Antibody Fv designs against the PLC-3 SH2 domain

The target was the SH2 domain of Caenorhabditis elegans 1-phosphatidylinositol 4,5-bisphosphate phosphodiesterase gamma plc-3.

Target sequence: WFSATADKEKAEELLSLVPEDGAFLIRTSSTDSSVYVLSLKVDGEFWHYRLKRDGRIFVVNQKVFENLNQIVEFYANREFVRGISLRFPV

Starting heavy (HC) and light (LC) variable domains, each numbered sequentially: VH: QVQLVQSGAEVKKPGASVKVSCKASGYTSKYDVMHWVRQAPGQGLEWMGYIIPGYGIIKYNEKFRGKATMTSDTSASTAYMELSSLRSDDTAVYYCARYDWREDDQWYWGQGTTVTVSS VL: DIVMTQSPSTLSASVGDRVTITCKASQDVFIYFAWYQQKPGKAPKLLISDISKLQSGVPSRFSGSGSGTEFTLTISSLQPDDFATYFCQQSEFLLLTFGQGTKLEIK

The two are predicted to dock like this:
Amino acid sequence: WFSATADKEKAEELLSLVPEDGAFLIRTSSTDSSVYVLSLKVDGEFWHYRLKRDGRIFVVNQKVFENLNQIVEFYANREFVRGISLRFPV
Amino acid sequence: QVQLVQSGAEVKKPGASVKVSCKASGYTSKYDVMHWVRQAPGQGLEWMGYIIPGYGIIKYNEKFRGKATMTSDTSASTAYMELSSLRSDDTAVYYCARYDWREDDQWYWGQGTTVTVSS
Amino acid sequence: DIVMTQSPSTLSASVGDRVTITCKASQDVFIYFAWYQQKPGKAPKLLISDISKLQSGVPSRFSGSGSGTEFTLTISSLQPDDFATYFCQQSEFLLLTFGQGTKLEIK
């Protein structure tokens, strides 16, 4: 589910290979090492969430996480947005 | 279910300090974030900052840096906000607020603490 | 800094009316957008989170919509209990910004 090299266009290409909502990956920002992007299929569309590290933590949906694995594990079976979870890693 | 109970109303003179408490009940964890928000009489809501007790992280709105000091006692599930060098324009209701991510993905607010600064 | 601007600042309406309140953000706030109701002497009460997610115990006559920088709270048929002040909020990255409020008054 992690790509250090995919940009927005590549992420959407990869997500298009999975027909279901909940297809996702996390990718790096090429311009800011403190920022990651969660790319997700929701309602047949692509959503790109900025995940910013602030010191030792990440903040997602008003929740604090220590690393990206915690985010993925927490949302695997819980709603992330619009009833969609992070179900199908690509 | 989260419940936030704040300390009672305070009347202070200019130049004094005040410490407002906010005790959380229900589920707590090191990942909990406590926000502080004020509302001056007849005014809107102003975010003052947050504290994340489990990580020792505090972020202030720059407007309140030097005025407010946020602390916590994790063993008592209580957050504190101290206001120093009180002026009449510090008169407001001070709220604590927290997002409950465990059950209903909802914001919960304390009942508010009225701080009145008068000569 | 994100600025949240509500309109109108005051709205007069009658029981049974349909009303809308608009909030504009100075930047895209994505889904991190909420509406609150506040009555005098009370803490704010969350009505709607994530733009359109109605909170438990909030009547179905309340709805939220919008995207990007423009968001709307709608009350489909006003009830006496709905006369209050309404605030919008953004919360991206734990940084909270509130609109200035809309006072909904009985006509």

Every structure and binding outcome here was computed, and none was measured.

The first design, with LC F to Y at position 30 and LC E to R at position 92, was predicted to bind about as well as the start, which remained the running best. In a shifted pose, LC Y30 left target W47 and Y49 for E79, V81 and R82. LC R92 traded a salt bridge with target R50 for a hydrogen bond to N61. The exchanges apparently balanced.

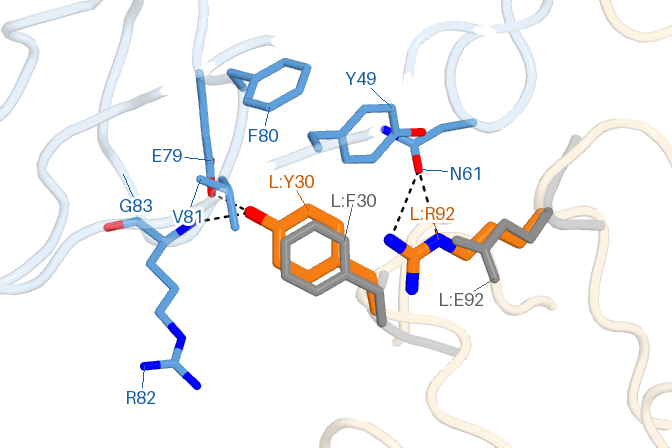
LC F to Y at position 30 and E to R at position 92 (old gray, overlaid on the new pose; new orange), with target Y49, N61, E79, V81 and R82 in blue. Here and below, any dashes link polar atoms that lie close in one sampled model; a bond that most other predictions lack is treated as absent in the text.

Following HC I to F at position 52 and HC Y to E at position 55, modelled binding was weaker. No reliable pose emerged. HC Y55 had rested against target R56, I57 and V64 and hydrogen-bonded to E66, which a glutamate might repel.

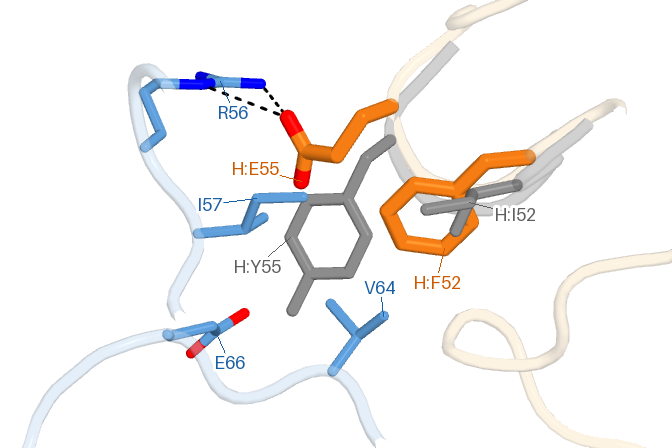
HC Y to E at position 55 and I to F at position 52, with target R56, I57, V64 and E66.

For binding, HC Y to D at position 55 with LC F to L at position 93 was predicted to be far inferior to the running best. The complex could not be placed with confidence. Two interface rings were gone, HC Y55 and LC F93, the latter having lain against target R50 and K52.

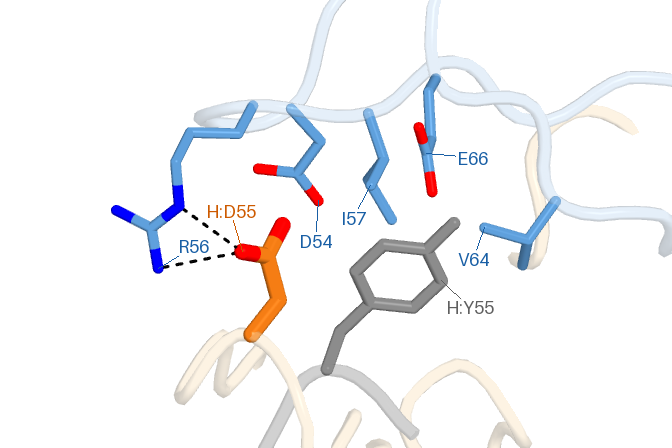
HC Y to D at position 55, with target R56, I57, V64 and E66.

The model estimated that HC Y to F at position 99 with LC K to R at position 53 left binding about the same. HC F99 still packed against target Q62, suggesting the hydroxyl was dispensable. LC R53 added a salt bridge to target E79 without evident benefit. Neither was kept.

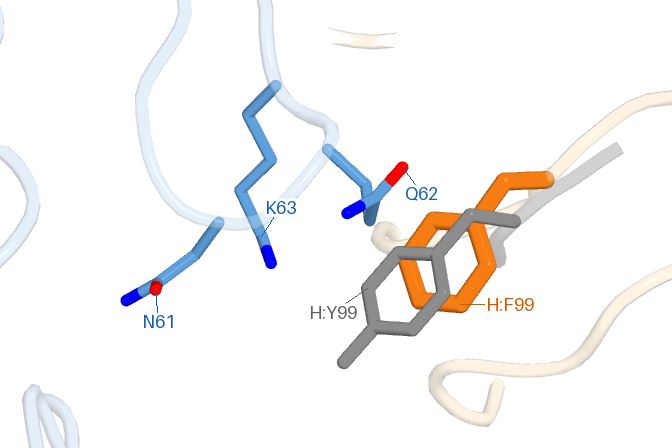
HC Y to F at position 99, with target N61, Q62 and K63.

With HC Y to Q at position 55 and LC L to Q at position 94 introduced, the computed verdict was severe impairment. The pose was uncertain. LC L94 had contacted target V59 and Q62, and polar amides probably made poor replacements for both that leucine and the HC ring.

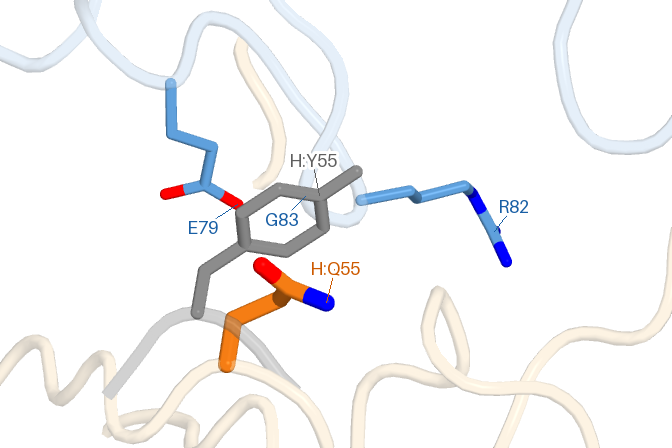
HC Y to Q at position 55, the old binder overlaid on the new pose, with target E79, R82 and G83.

The design with HC Y to G at position 55 and HC Y to F at position 99 was expected to bind less avidly than the running best. It gave no dependable pose. Since HC F99 had been tolerated earlier, losing the ring at HC position 55 was the likelier cause.

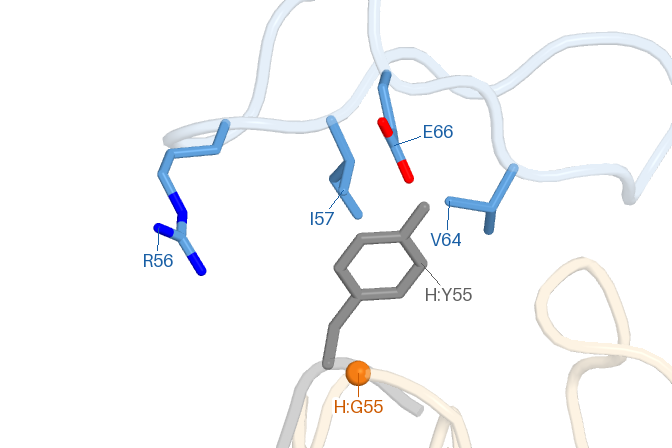
HC Y to G at position 55, with target R56, I57, V64 and E66.

Following LC F to Q at position 30 and LC S to D at position 52, predicted binding was stronger. Where LC F30 had leaned on target W47 and Y49, glutamine packed against Y49 and R50 and hydrogen-bonded to the R50 backbone. LC D52 formed a salt bridge with target R82 from a previously idle position, and the LC D28 backbone also bonded to target R50. Either substitution could have helped on this basic surface, and both were carried forward.

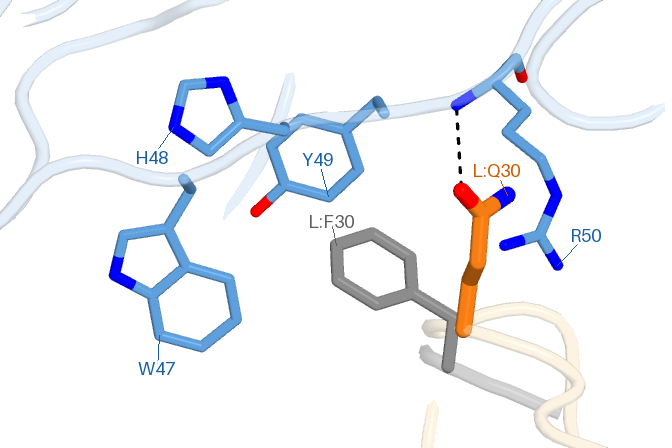
LC F to Q at position 30, with target W47, H48, Y49 and R50.

In modelled binding, LC D to Y at position 50 with LC I to W at position 51 was on par with the running best. LC W51 turned a glancing contact with target R82 into packing, while LC Y50 only brushed target N61 and Q62. The added bulk was not kept.

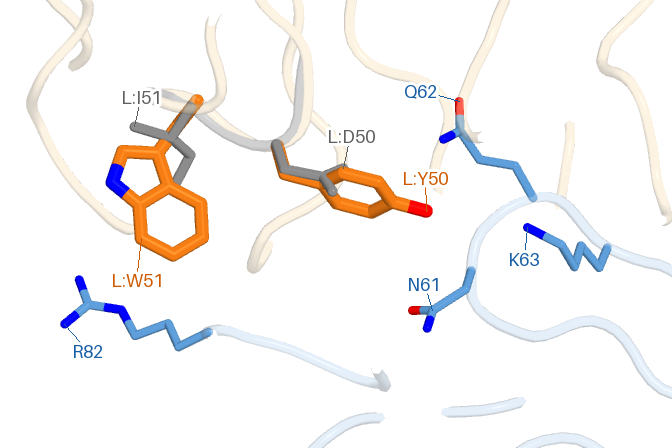
LC I to W at position 51 and D to Y at position 50, with target N61, Q62, K63 and R82.

The model estimated that LC Q to I at position 30 with LC Y to D at position 32 diminished binding. LC D32 hydrogen-bonded to target Q62 instead of N61. Isoleucine could not reproduce glutamine's bond to the target R50 backbone, and LC D28 and E92 also lost their links to that arginine, plausibly the main cost.

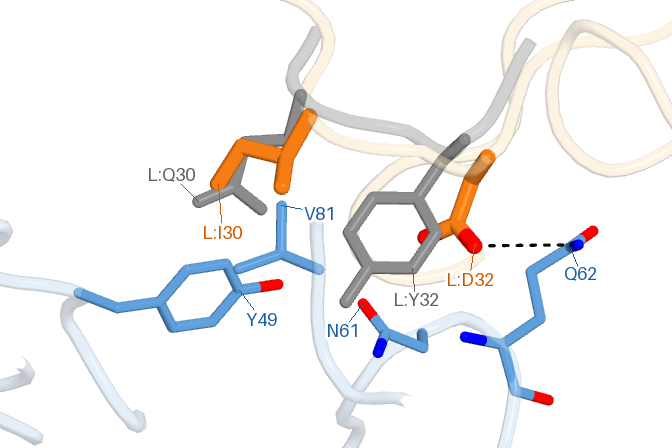
LC Y to D at position 32 and Q to I at position 30, the old binder overlaid on the new pose, with target Y49, N61, Q62 and V81.

With HC Y to E at position 50 and HC Y to E at position 99, the prediction was greatly impaired binding. No trustworthy pose was found. The tyrosines had grazed target D54 and packed against target Q62, respectively, so repulsion and buried charge were possible causes.

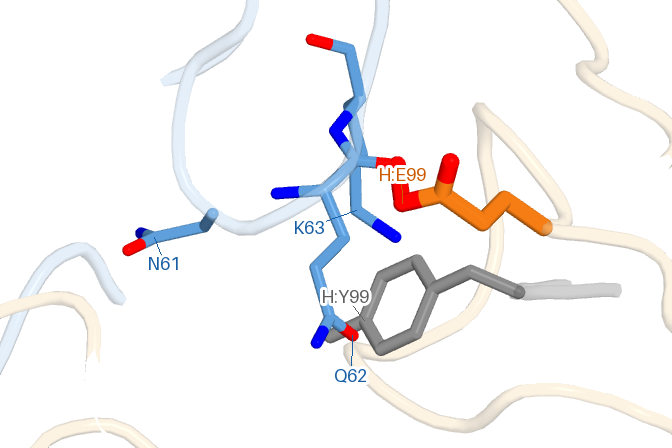
HC Y to E at position 99, with target N61, Q62 and K63.

The design with HC I to F at position 52 and HC R to D at position 102 was predicted to bind less avidly than the running best. HC F52 packed more fully against target I57 and V64, and HC position 102 made no lasting contact before or after. The contacts did not explain the decline.

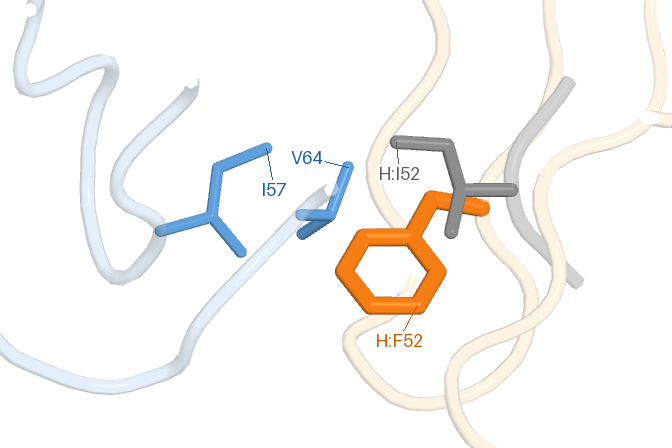
HC I to F at position 52, with target I57 and V64.

Following HC Y to F at position 55 and HC E to D at position 103, computed binding was stronger. HC F55 lost the hydroxyl's bond to target E66 but kept its backbone bond to R56 and its packing against I57 and E66. HC Y31 now hydrogen-bonded to target E66, and HC Y99 to target Q62. The ring thus seemed to matter more than its hydroxyl, although HC D103, with no steady contact, could have contributed indirectly. Both were carried forward.

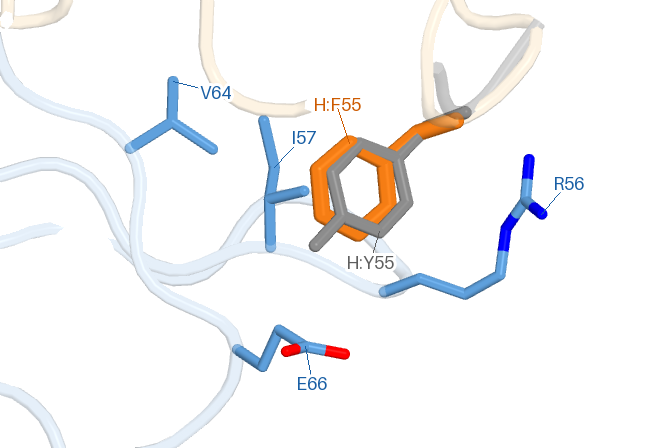
HC Y to F at position 55, with target R56, I57, V64 and E66.

In predicted binding, HC V to M at position 33 with LC S to D at position 91 was far inferior to the running best. HC M33 reached target V59, Q62 and V64, where valine had only grazed V64, but LC D91 lost serine's hydrogen bond to target Q62. The pose moved, and HC K30 and Y31 lost their bonds to target E66, perhaps through crowding or the new charge.

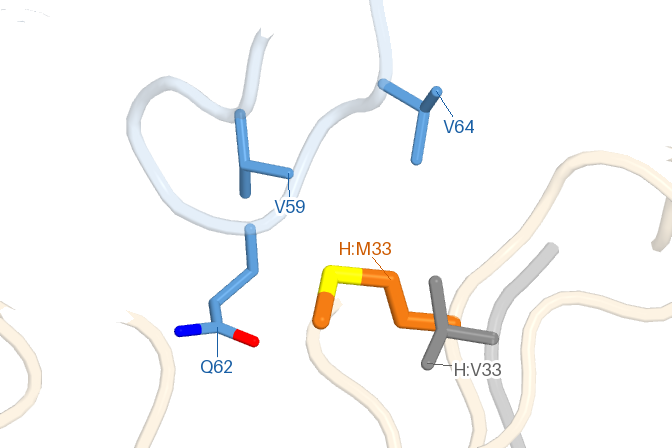
HC V to M at position 33, with target V59, Q62 and V64.

The model estimated that LC F to E at position 93 with LC L to F at position 94 sharply diminished binding. LC F94 extended its packing to target K63 and V64, but LC E93 abandoned target R50, L51 and K52, and LC D28 and Q30 lost their bonds to target R50. Despite its positive charge, this patch seemed to prefer a ring to an acid.

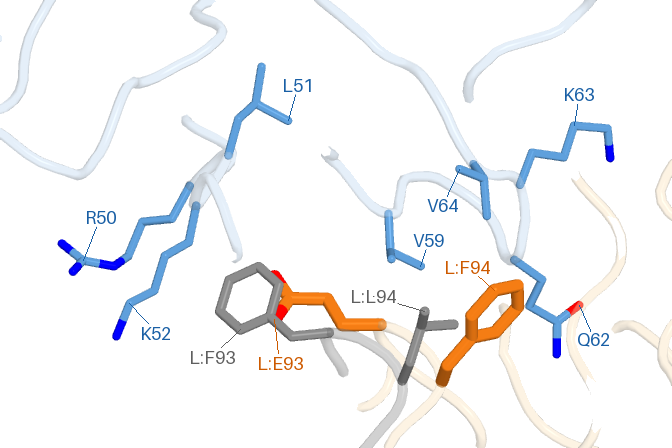
LC L to F at position 94 and F to E at position 93, with target R50, L51, K52, V59 and Q62.

With HC V to L at position 33 and HC G to D at position 56, the computed verdict was impairment. These positions still only skimmed target V64 and R56, respectively. LC D28 lost a salt bridge with target R50, but the local contacts offered no explanation.

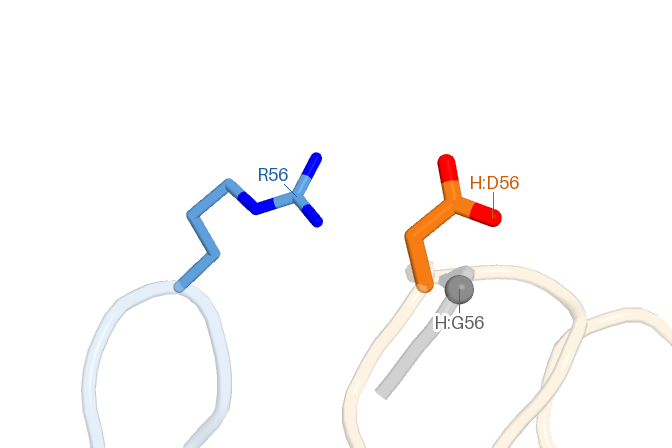
HC G to D at position 56, with target R56.

The design with HC Y to L at position 99 and LC L to W at position 96 was expected to bind more avidly than the running best. HC L99 packed against target Q62 and K63, giving up tyrosine's hydrogen bond to Q62, while LC W96 newly supplied one. HC D100 and W101 gained backbone bonds to target K63, and HC W101 also bonded to the target V64 backbone. These gains apparently outweighed bonds lost by HC D105, LC D28 and LC Y32. The smaller leucine may have made room for tryptophan, and both were carried forward.

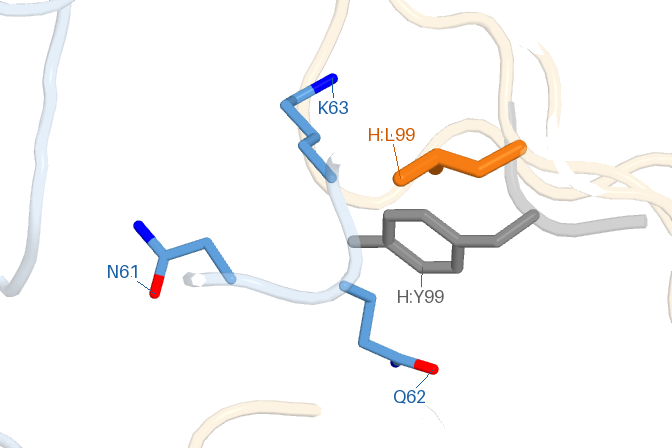
HC Y to L at position 99, with target N61, Q62 and K63.

Following HC D to E at position 100 and LC D to W at position 28, modelled binding was about as strong as before. HC E100 kept the bond to target K63, which used the binder's backbone, while LC W28 lost contact with target R50 at no evident net cost. Neither was kept.

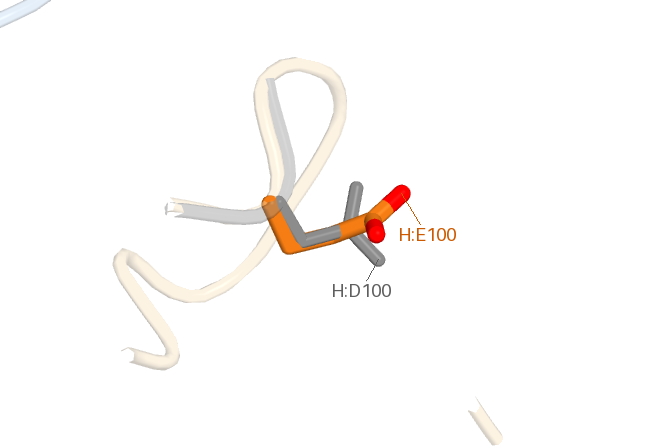
HC D to E at position 100, with no target residue near enough to draw.

In predicted binding, LC Q to W at position 30 with LC D to W at position 52 was inferior to the running best. LC W30 packed against target H48 and R50 but lost the hydrogen bonds to their backbones. LC W52 lay against target W47 and R82 without the salt bridge. Bulk apparently could not replace these polar pairings.

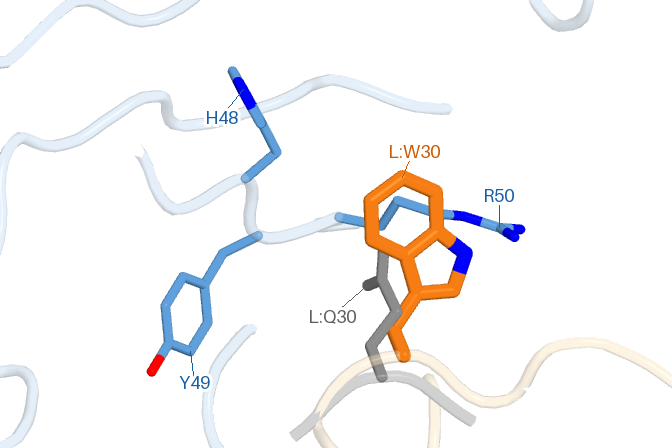
LC Q to W at position 30, with target H48, Y49 and R50.

The best design overall carried HC F55, L99 and D103 with LC Q30, D52 and W96. It had a confidently modelled interface and was predicted to bind far better than the start.

Final sequence: VH: QVQLVQSGAEVKKPGASVKVSCKASGYTSKYDVMHWVRQAPGQGLEWMGYIIPGFGIIKYNEKFRGKATMTSDTSASTAYMELSSLRSDDTAVYYCARLDWRDDDQWYWGQGTTVTVSS VL: DIVMTQSPSTLSASVGDRVTITCKASQDVQIYFAWYQQKPGKAPKLLISDIDKLQSGVPSRFSGSGSGTEFTLTISSLQPDDFATYFCQQSEFLLWTFGQGTKLEIK

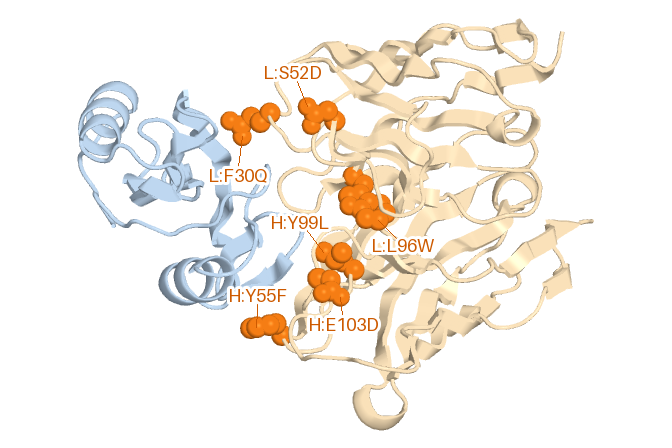
The final complex, with the target pale blue, the binder pale orange and substituted side chains as orange spheres.

The predictions favored an aromatic ring at HC position 55 against target I57, V64 and E66, with HC K30 and Y31 pairing with that glutamate. Around target Q62 and K63, they favored uncharged packing from HC L99, HC W101 and LC L94, plus hydrogen bonds from LC S91 and W96. Target R50 was best served by LC Q30, E92 and F93 (an amide, an acid and a ring), and target R82 by acidic LC D52.

Because substitutions came in pairs, individual preferences remained inferences. The predictions argued against removing the rings at HC 55 or LC 93, enlarging HC 33 or 52, placing acids near target Q62 at HC 99, LC 32 or LC 91, and exchanging the polar contacts of LC 30 and 52 for hydrophobic bulk.